The target was the helix-turn-helix type 11 domain-containing protein from Lachnoanaerobaculum.

Target sequence: MDEKHKLCEKVRQQANIDSIRERTHLTAEDIAYLLSRSISVAYKILNDLNSDLEAEGYYTVRGRVPKKYFCDRFNIPYESVS

Starting antibody Fv, numbered sequentially along each chain: VH: EVKLQESGGGLVQPGGSLKLSCATSGFTFSKYVMYWVRQTPEKRLEWVAYITGYEDETYYPDTVKGRFTISRDNAKNTLYLQMSRLKSEDTAMYYCARGGKGAAMDYWGQGTTVTVSS VL: DIVLTQSPSSLSASLGDTITITCHASQNDERYFSWYQQKPGNIPKLLIYKASSLHTGVPSRFSGSGSGTGFTLTISSLQPEDIATYYCQQPHESSVTFGGGTKLEIK

Predicted structure:
């Protein structure tokens, strides 16, 4: 991997985390990135979280989950992604 | 069994303030979305506020935004509504309610009456 | 913003009748649509959530349907205890709206 490829990868990783920090909700792509899991696993996690939220009276948006809720369930400090 | 009980209603003058409480039991209060809903003398139901289970997201209609504050104390299993700058239009029966499946209000309290009159 | 137009505002029917109450919503999301019953002198109680799912303990003569922006509550085989005002409700991510109510009387 040359220096140009390494730099592009670092810029992409920082852009991903910067985008996540600006939002209040996560997509399956965000979850896959944050947990280092496949997009297929991330969709299952997203669906399971939204199913739990629905049981607790939340209005859920298709394809998204509240970032604070995700952080609480996965023991991720919210400030690390806010 | 799920129980909700409001208190703190009463007669207040226009411009006054009042704090309502809703004591809860029979469920894990901290997990649930909670609502304040009022019923006017004309029998219309109006949403007043809701608060998410993780205590950091509150929502209000424009009619009360800036005057009412919903809060919760998860250690006491109690929901609150702080009302300020009350108007005659705020006269109603105030209910607390629990959010459930479909974001429906599956359990309601008995209500507490707020009357704003000179 | 969600606007719910509920009709009729009042309805008079006979025991054993089947009646319908409608709500027109400005947004289409049947996952989030509910109906409530308030008997005279009582608090509101949930009848139907997610447009068509019966809440626990609700008799099967109550049913809900809807898609798009049109939602219907149907009560078949009307009983004396069905005298009540009925409200539809639709939440949104940052707001909640109720219909104006339908007062049902049994003649």
């Amino acid at each position: 991997m040359d220096e140009k490829h390494k730099l592009c990868e670092k810029v992409r990783q920082q852009a991903n985390i910067d985008s996540i920090r600006e939002r209040t909700h996560l997509t399956a792509e965000d979850i896959a990135y944050l947990l280092s899991r496949s997009i297929s696993v991330a969709y299952k996690i997203l669906n399971d979280l939204n199913s739990d939220l629905e049981a607790e009276g939340y209005y859920t948006v298709r394809g998204r989950v509240p970032k604070k809720y995700f952080c609480d369930r996965f023991n991720i400090p919210y400030e690390s992604v806010s | 069994e799920v129980k909700l009980q409001e208190s703190g209603g009463g007669l207040v003058q226009p411009g006054g303030s009042l704090k309502l409480s809703c004591a809860t039991s029979g469920f894990t209060f901290s997990k649930y979305v909670m609502y304040w809903v009022r019923q006017t003398p004309e029998k219309r139901l109006e949403w007043v506020a809701y608060i998410t289970g993780y205590e950091d997201e509150t929502y209000y209609p424009d009619t009360v935004k800036g005057r009412f504050t919903i809060s919760r104390d998860n250690a006491k299993n109690t929901l609150y509504l702080q009302m300020s700058r009350l108007k005659s239009e705020d006269t109603a029966m105030y209910y607390c309610a629990r959010g459930g499946k479909g974001a429906a209000m599956d359990y309601w309290g008995q209500g507490t009456t707020v009357t704003v009159s000179s | 913003d969600i606007v719910l137009t509920q009709s009729p505002s009042s309805l008079s029917a006979s025991l054993g009748d089947t009646i319908t109450i409608t709500c027109h919503a400005s947004q289409n999301d049947e996952r989030y649509f509910s109906w409530y019953q308030q008997k005279p002198g009582n608090i509101p109680k949930l009848l139907i959530y997610k447009a068509s799912s019966l809440h626990t303990g609700v008799p099967s003569r109550f049913s809900g349907s809807g898609s798009g922006t049109g939602f219907t509550l149907t009560i078949s085989s009307l009983q004396p205890e069905d005298i009540a005002t009925y409200y539809c409700q639709q939440p949104h991510e940052s707001s909640v709206t109720f219909g104006g109510g339908t007062k049902l009387e049994i003649k």

All structures and binding changes were computed from a model of each variant's interface, not measured.

## Step 1: light S94→E

Light S94, in CDR-L3, had no persistent contact with the target. Replacing it with glutamate left predicted affinity essentially unchanged, and the parent sequence was kept. The glutamate also found no partner, suggesting that its charge lay outside the interface.

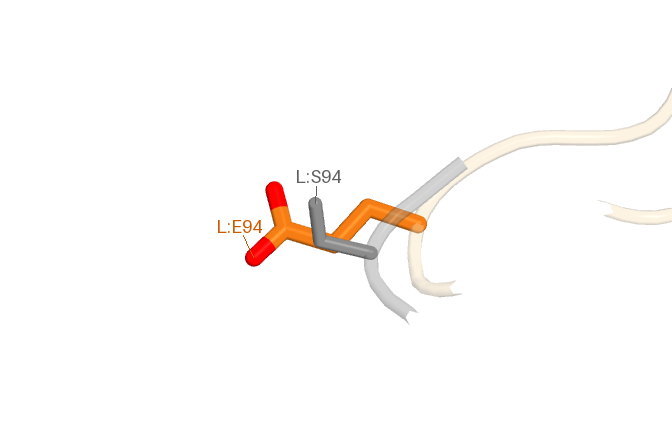
Light S94→E, with the old side chain in gray and the new in orange; target residues, blue elsewhere, are too distant to appear. The close-ups each come from a single predicted structure, whose polar contacts are dashed; the description keeps to bonds found in a majority of the models.

## Step 2: heavy G102→E

Heavy G102 in CDR-H3, which grazed target E54, was changed to glutamate. The substitution was computed to be unfavorable and was dropped. The variant could not be placed reliably on the target, so repulsion between the two carboxylates remained only a possible explanation.

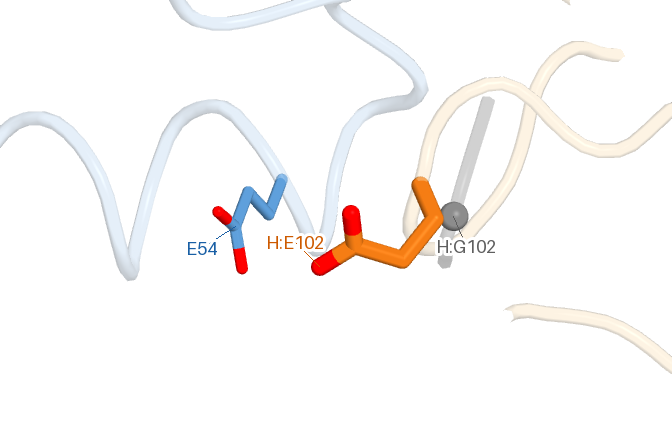
Heavy G102→E near target E54, with the variant superimposed on the parent pose.

## Step 3: heavy T52→E

Glutamate replaced heavy T52, a CDR-H2 residue resting against target Y58. Predicted affinity was much lower, and threonine stayed. No dependable binding orientation emerged, but a longer, charged side chain would plausibly fit poorly where a compact one had met the aromatic ring.

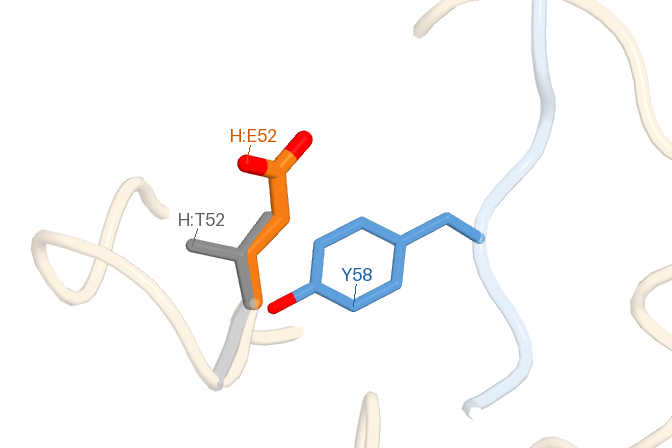
Heavy T52→E beside target Y58, with the variant overlaid on the parent pose.

## Step 4: heavy E55→W

Heavy E55 in CDR-H2, which lacked a stable target partner, was exchanged for tryptophan. This was computed to be favorable and entered the parent sequence. The indole lay against target K68 and Y69, while heavy Y54 gave up its contact with target K68 and gained a hydrogen bond to target E56. The broad ring probably helped by covering the lysine's aliphatic stem and the adjacent tyrosine.

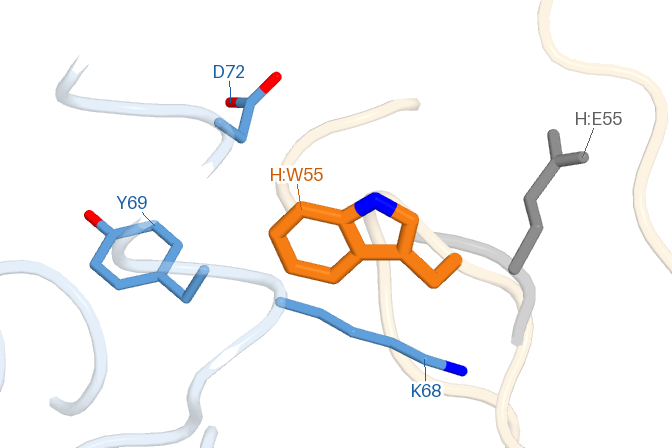
Heavy E55→W with target K68, Y69 and D72.

## Step 5: light H92→S

Serine was introduced at light H92 in CDR-L3, which had only marginal contact with target Y59. The variant had much lower predicted affinity and was set aside. Its placement on the target was uncertain, leaving no contacts to explain so large an effect.

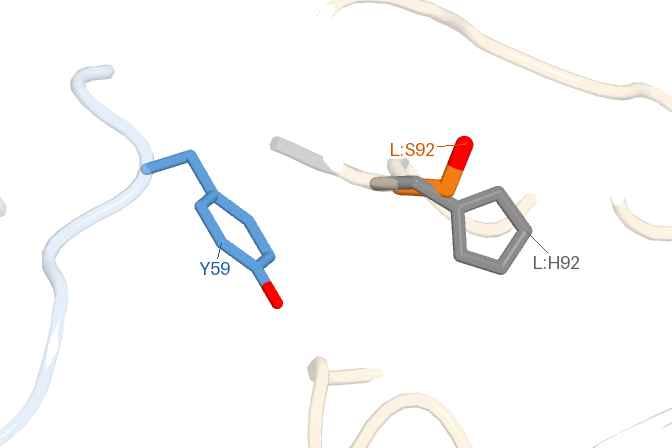
Light H92→S near target Y59, with the variant superimposed on the parent pose.

## Step 6: heavy A103→I

Heavy A103 in CDR-H3 lightly brushed target G57 and Y58. With isoleucine in its place, predicted affinity was lower, so alanine was retained. The isoleucine reached target E54 and Y59, and light E93 traded packing against target Y59 for a backbone hydrogen bond. However, heavy Y54 lost its hydrogen bond to target E56, and heavy W55 left target Y69. The added bulk may have shifted the binder at the expense of CDR-H2.

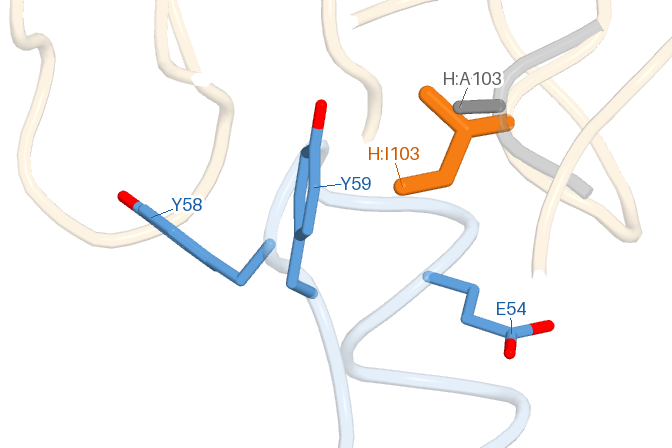
Heavy A103→I with target E54, Y58 and Y59, with the parent binder overlaid on the new pose.

## Step 7: heavy Y54→R

Heavy Y54 in CDR-H2 hydrogen-bonded to target E56 and lay against target Y58 and Y69. Arginine here gave higher predicted affinity and was carried forward. It preserved both aromatic contacts, formed a salt bridge with target E56 and added a backbone hydrogen bond to target Y58. Light Y32 also gained packing against target E54. Arginine likely suited the site because its long side chain could line the rings while its charged tip paired with the carboxylate.

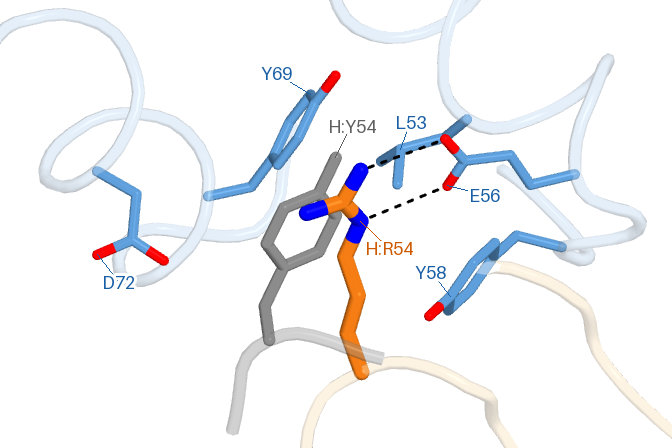
Heavy Y54→R among target L53, E56, Y58, Y69 and D72.

## Step 8: light H92→S

Light H92, still at the fringe of target Y59, was again changed to serine, now in a parent sequence containing heavy R54. The computed effect was neutral, and histidine remained. Serine likewise only skimmed target Y59, and light Y32 lost its packing against target E54. The contrast with step 5 suggested that heavy R54 had made the complex more tolerant of this substitution.

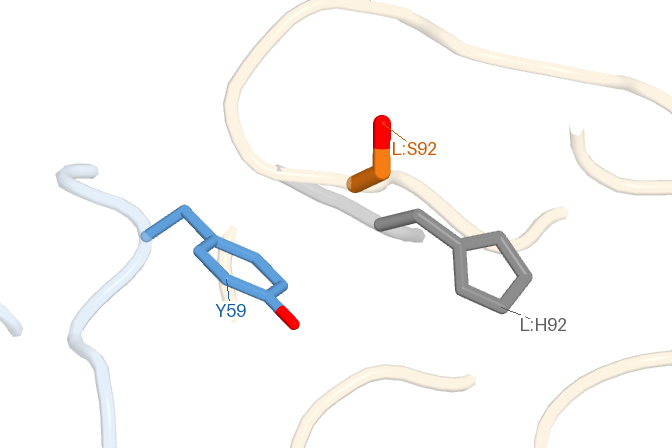
Light H92→S beside target Y59.

## Step 9: heavy Y35→I

Heavy Y35 in CDR-H1, in faint contact with target G57, became isoleucine. Predicted affinity scarcely moved, and the substitution was not adopted. Isoleucine made no lasting target contact. Heavy W55 gained target P66, whereas heavy R54 disengaged from target Y58 and light Y32 lost packing against target E54. These shifts may have offset one another or mattered little.

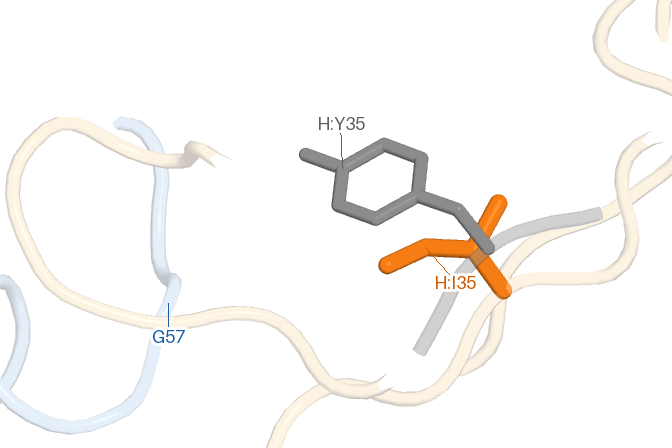
Heavy Y35→I near target G57.

## Step 10: light P91→G

Light P91 in CDR-L3, which sat against target Y59, was replaced with glycine. The substitution was computed to be favorable and joined heavy R54 and W55 in the parent sequence. Glycine itself hardly reached target Y59, but that tyrosine gained packing from heavy Y50 and a backbone hydrogen bond from light H92. Light R31 and Y32 lost their interactions with target E54. Removing the rigid proline ring probably gave the surrounding residues room to settle around the target tyrosine.

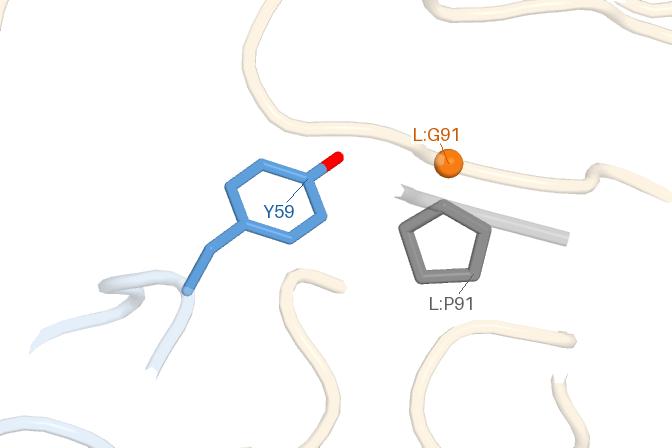
Light P91→G beside target Y59.

## Step 11: heavy G100→E

Heavy G100 in CDR-H3 lay just within reach of target E54, A55 and G57. Glutamate at this position was computed to be strongly unfavorable and was discarded. It made the same faint contacts. Heavy K101 gained a main-chain hydrogen bond with target E54, while light H92 lost its bond to target Y59. A side chain so near the end of the target helix may have forced the loop to rearrange.

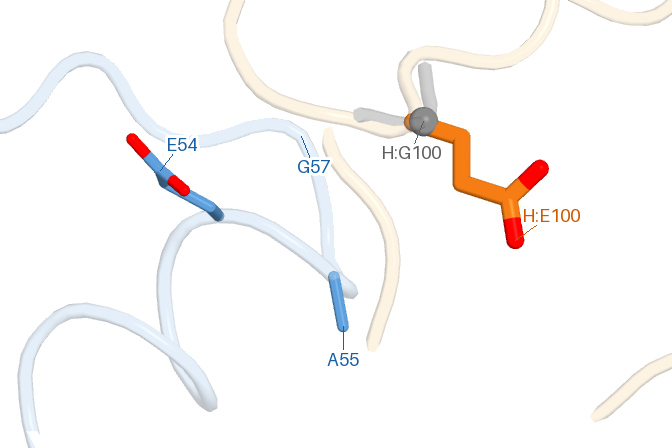
Heavy G100→E with target E54, A55 and G57.

## Step 12: heavy Y32→A

Heavy Y32 in CDR-H1, whose side chain leaned on target E56, was shortened to alanine. Predicted affinity was far lower, and tyrosine was kept. Alanine made no sustained contact, and target E56 also lost its packing with heavy K31 and its main-chain hydrogen bond with heavy V33. The salt bridge to target E54 passed from light K50 to light R31. The ring therefore appeared to hold this stretch of CDR-H1 in position.

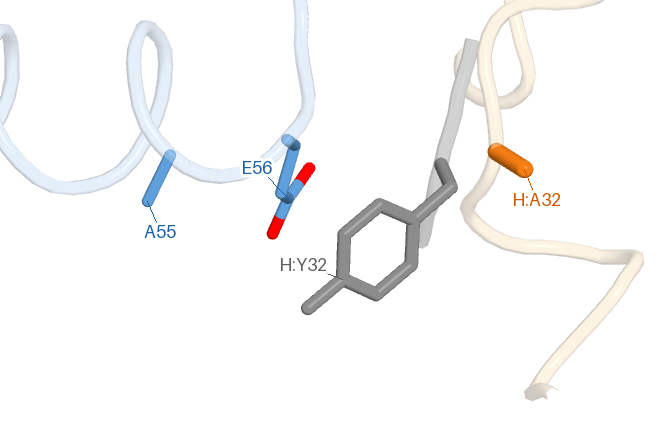
Heavy Y32→A near target A55 and E56.

## Step 13: heavy G100→H

Histidine was placed at heavy G100, the glycine bordering target E54, A55 and G57. Much lower predicted affinity followed, leaving the parent sequence unchanged. The histidine only grazed target E54 and G57. Although new contacts formed elsewhere, heavy Y50 and A103 came away from target Y59, and light R31 lost its hydrogen bond to the target T60 backbone. Together with step 11, this pointed to a need for glycine's small size or backbone freedom, more than a charge effect.

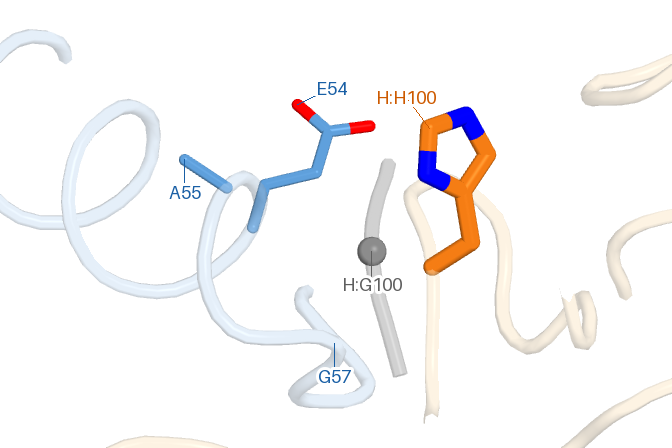
Heavy G100→H with target E54, A55 and G57.

## Step 14: light Y32→I

Light Y32 in CDR-L1 packed against target Y59 and hydrogen-bonded to the backbone of target T60. Its replacement by isoleucine was computed to be highly unfavorable and was not retained. Isoleucine still met target Y59 but had no hydroxyl for the hydrogen bond. Neighboring light R31 also lost its contacts with target T60 and R62. The tyrosine probably anchored CDR-L1 to the target loop in a way that nonpolar packing alone could not.

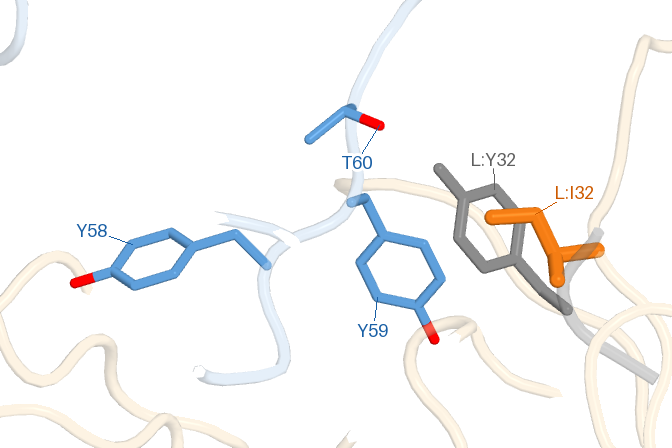
Light Y32→I with target Y58, Y59 and T60.

## Step 15: heavy Y50→R

Arginine replaced heavy Y50, a CDR-H2 residue lying against target Y59. Predicted affinity was comparable to that of the parent sequence, which was kept. Arginine maintained the contact, although light E93 no longer touched that tyrosine. Either large, flat-ended side chain seemed able to supply the packing.

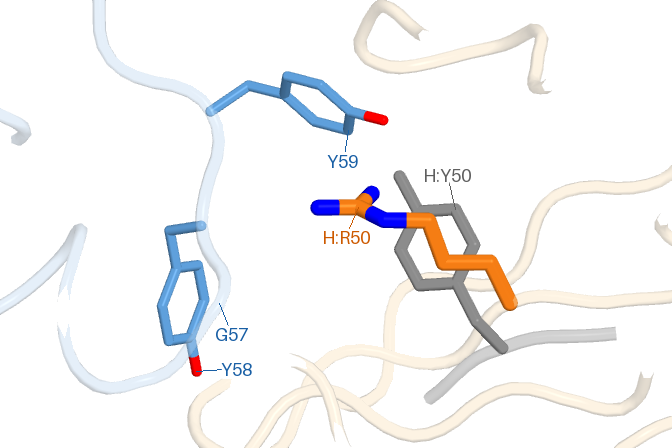
Heavy Y50→R with target G57, Y58 and Y59.

## Step 16: light G91→I

Light G91, introduced in step 10 and in slight contact with target Y59, was changed to isoleucine. This was computed to be strongly unfavorable, so glycine stayed. Isoleucine packed directly against target Y59, which lost its packing with heavy Y50 and light E93 and its backbone hydrogen bond from light H92. Light E93 gained a backbone hydrogen bond to the tyrosine, and light R31 regained its salt bridge with target E54. The pattern resembled that seen with proline, suggesting that bulk here kept target Y59 from a better set of partners.

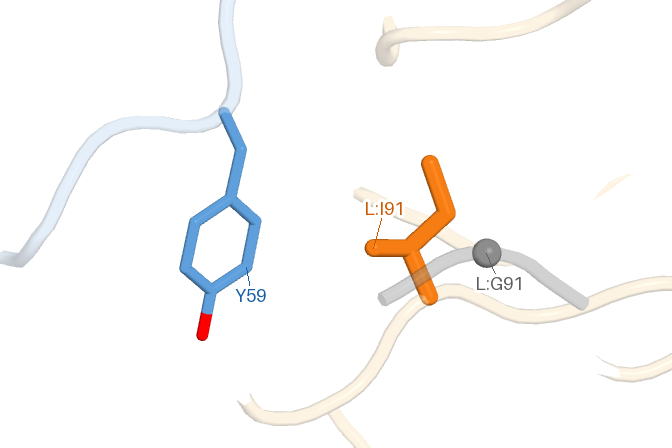
Light G91→I beside target Y59.

## Step 17: light H92→R

Light H92, now hydrogen-bonded through its backbone to target Y59, was exchanged for arginine. No appreciable change in predicted affinity resulted, and histidine was retained. Arginine made the same bond, consistent with an interaction that depended little on the side chain.

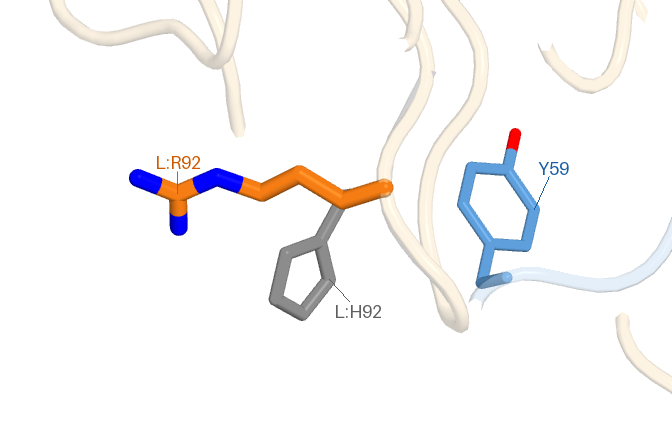
Light H92→R beside target Y59.

## Final design and target preferences

The best design combined heavy E55→W, heavy Y54→R and light P91→G. Its predicted affinity was much higher than that of the starting Fv, and its interface was modeled with moderate confidence.

Final sequence: VH: EVKLQESGGGLVQPGGSLKLSCATSGFTFSKYVMYWVRQTPEKRLEWVAYITGRWDETYYPDTVKGRFTISRDNAKNTLYLQMSRLKSEDTAMYYCARGGKGAAMDYWGQGTTVTVSS VL: DIVLTQSPSSLSASLGDTITITCHASQNDERYFSWYQQKPGNIPKLLIYKASSLHTGVPSRFSGSGSGTGFTLTISSLQPEDIATYYCQQGHESSVTFGGGTKLEIK

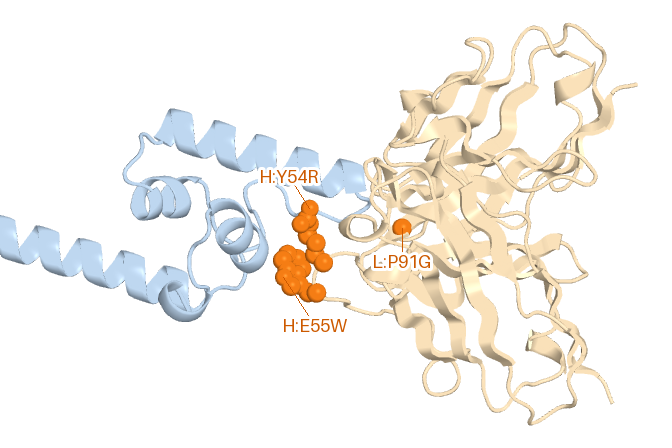
The final complex, with the target in pale blue, the binder in pale orange and side chains that differ from the start as orange spheres.

The predictions favored a binder that enclosed target residues E54 to R62 and extended onto the helix bearing target K68 and Y69. In CDR-H2, this meant a long cationic residue at heavy 54 to pair with target E56, a broad aromatic at heavy 55 to cover the helix, and compact threonine at heavy 52 against target Y58. Tyrosine was preferred at heavy 32, where it appeared to support the main-chain bond from heavy V33 to target E56, and at light 32, where it engaged both target Y59 and the target T60 backbone. At the edges, light K50 and E30 formed salt bridges with target E54 and R62, respectively, though neither was varied.

Small residues mattered as well: the predictions favored glycine at light 91 and heavy 100, and alanine at heavy 103. Heavy 35 and 50 and light 94 tolerated the substitutions tried, as did light 92 once heavy R54 was present. The predictions argued against glutamate at heavy 52 or 102, removal of either chain's Y32, and added bulk at the small positions, even where a larger side chain made new contacts of its own.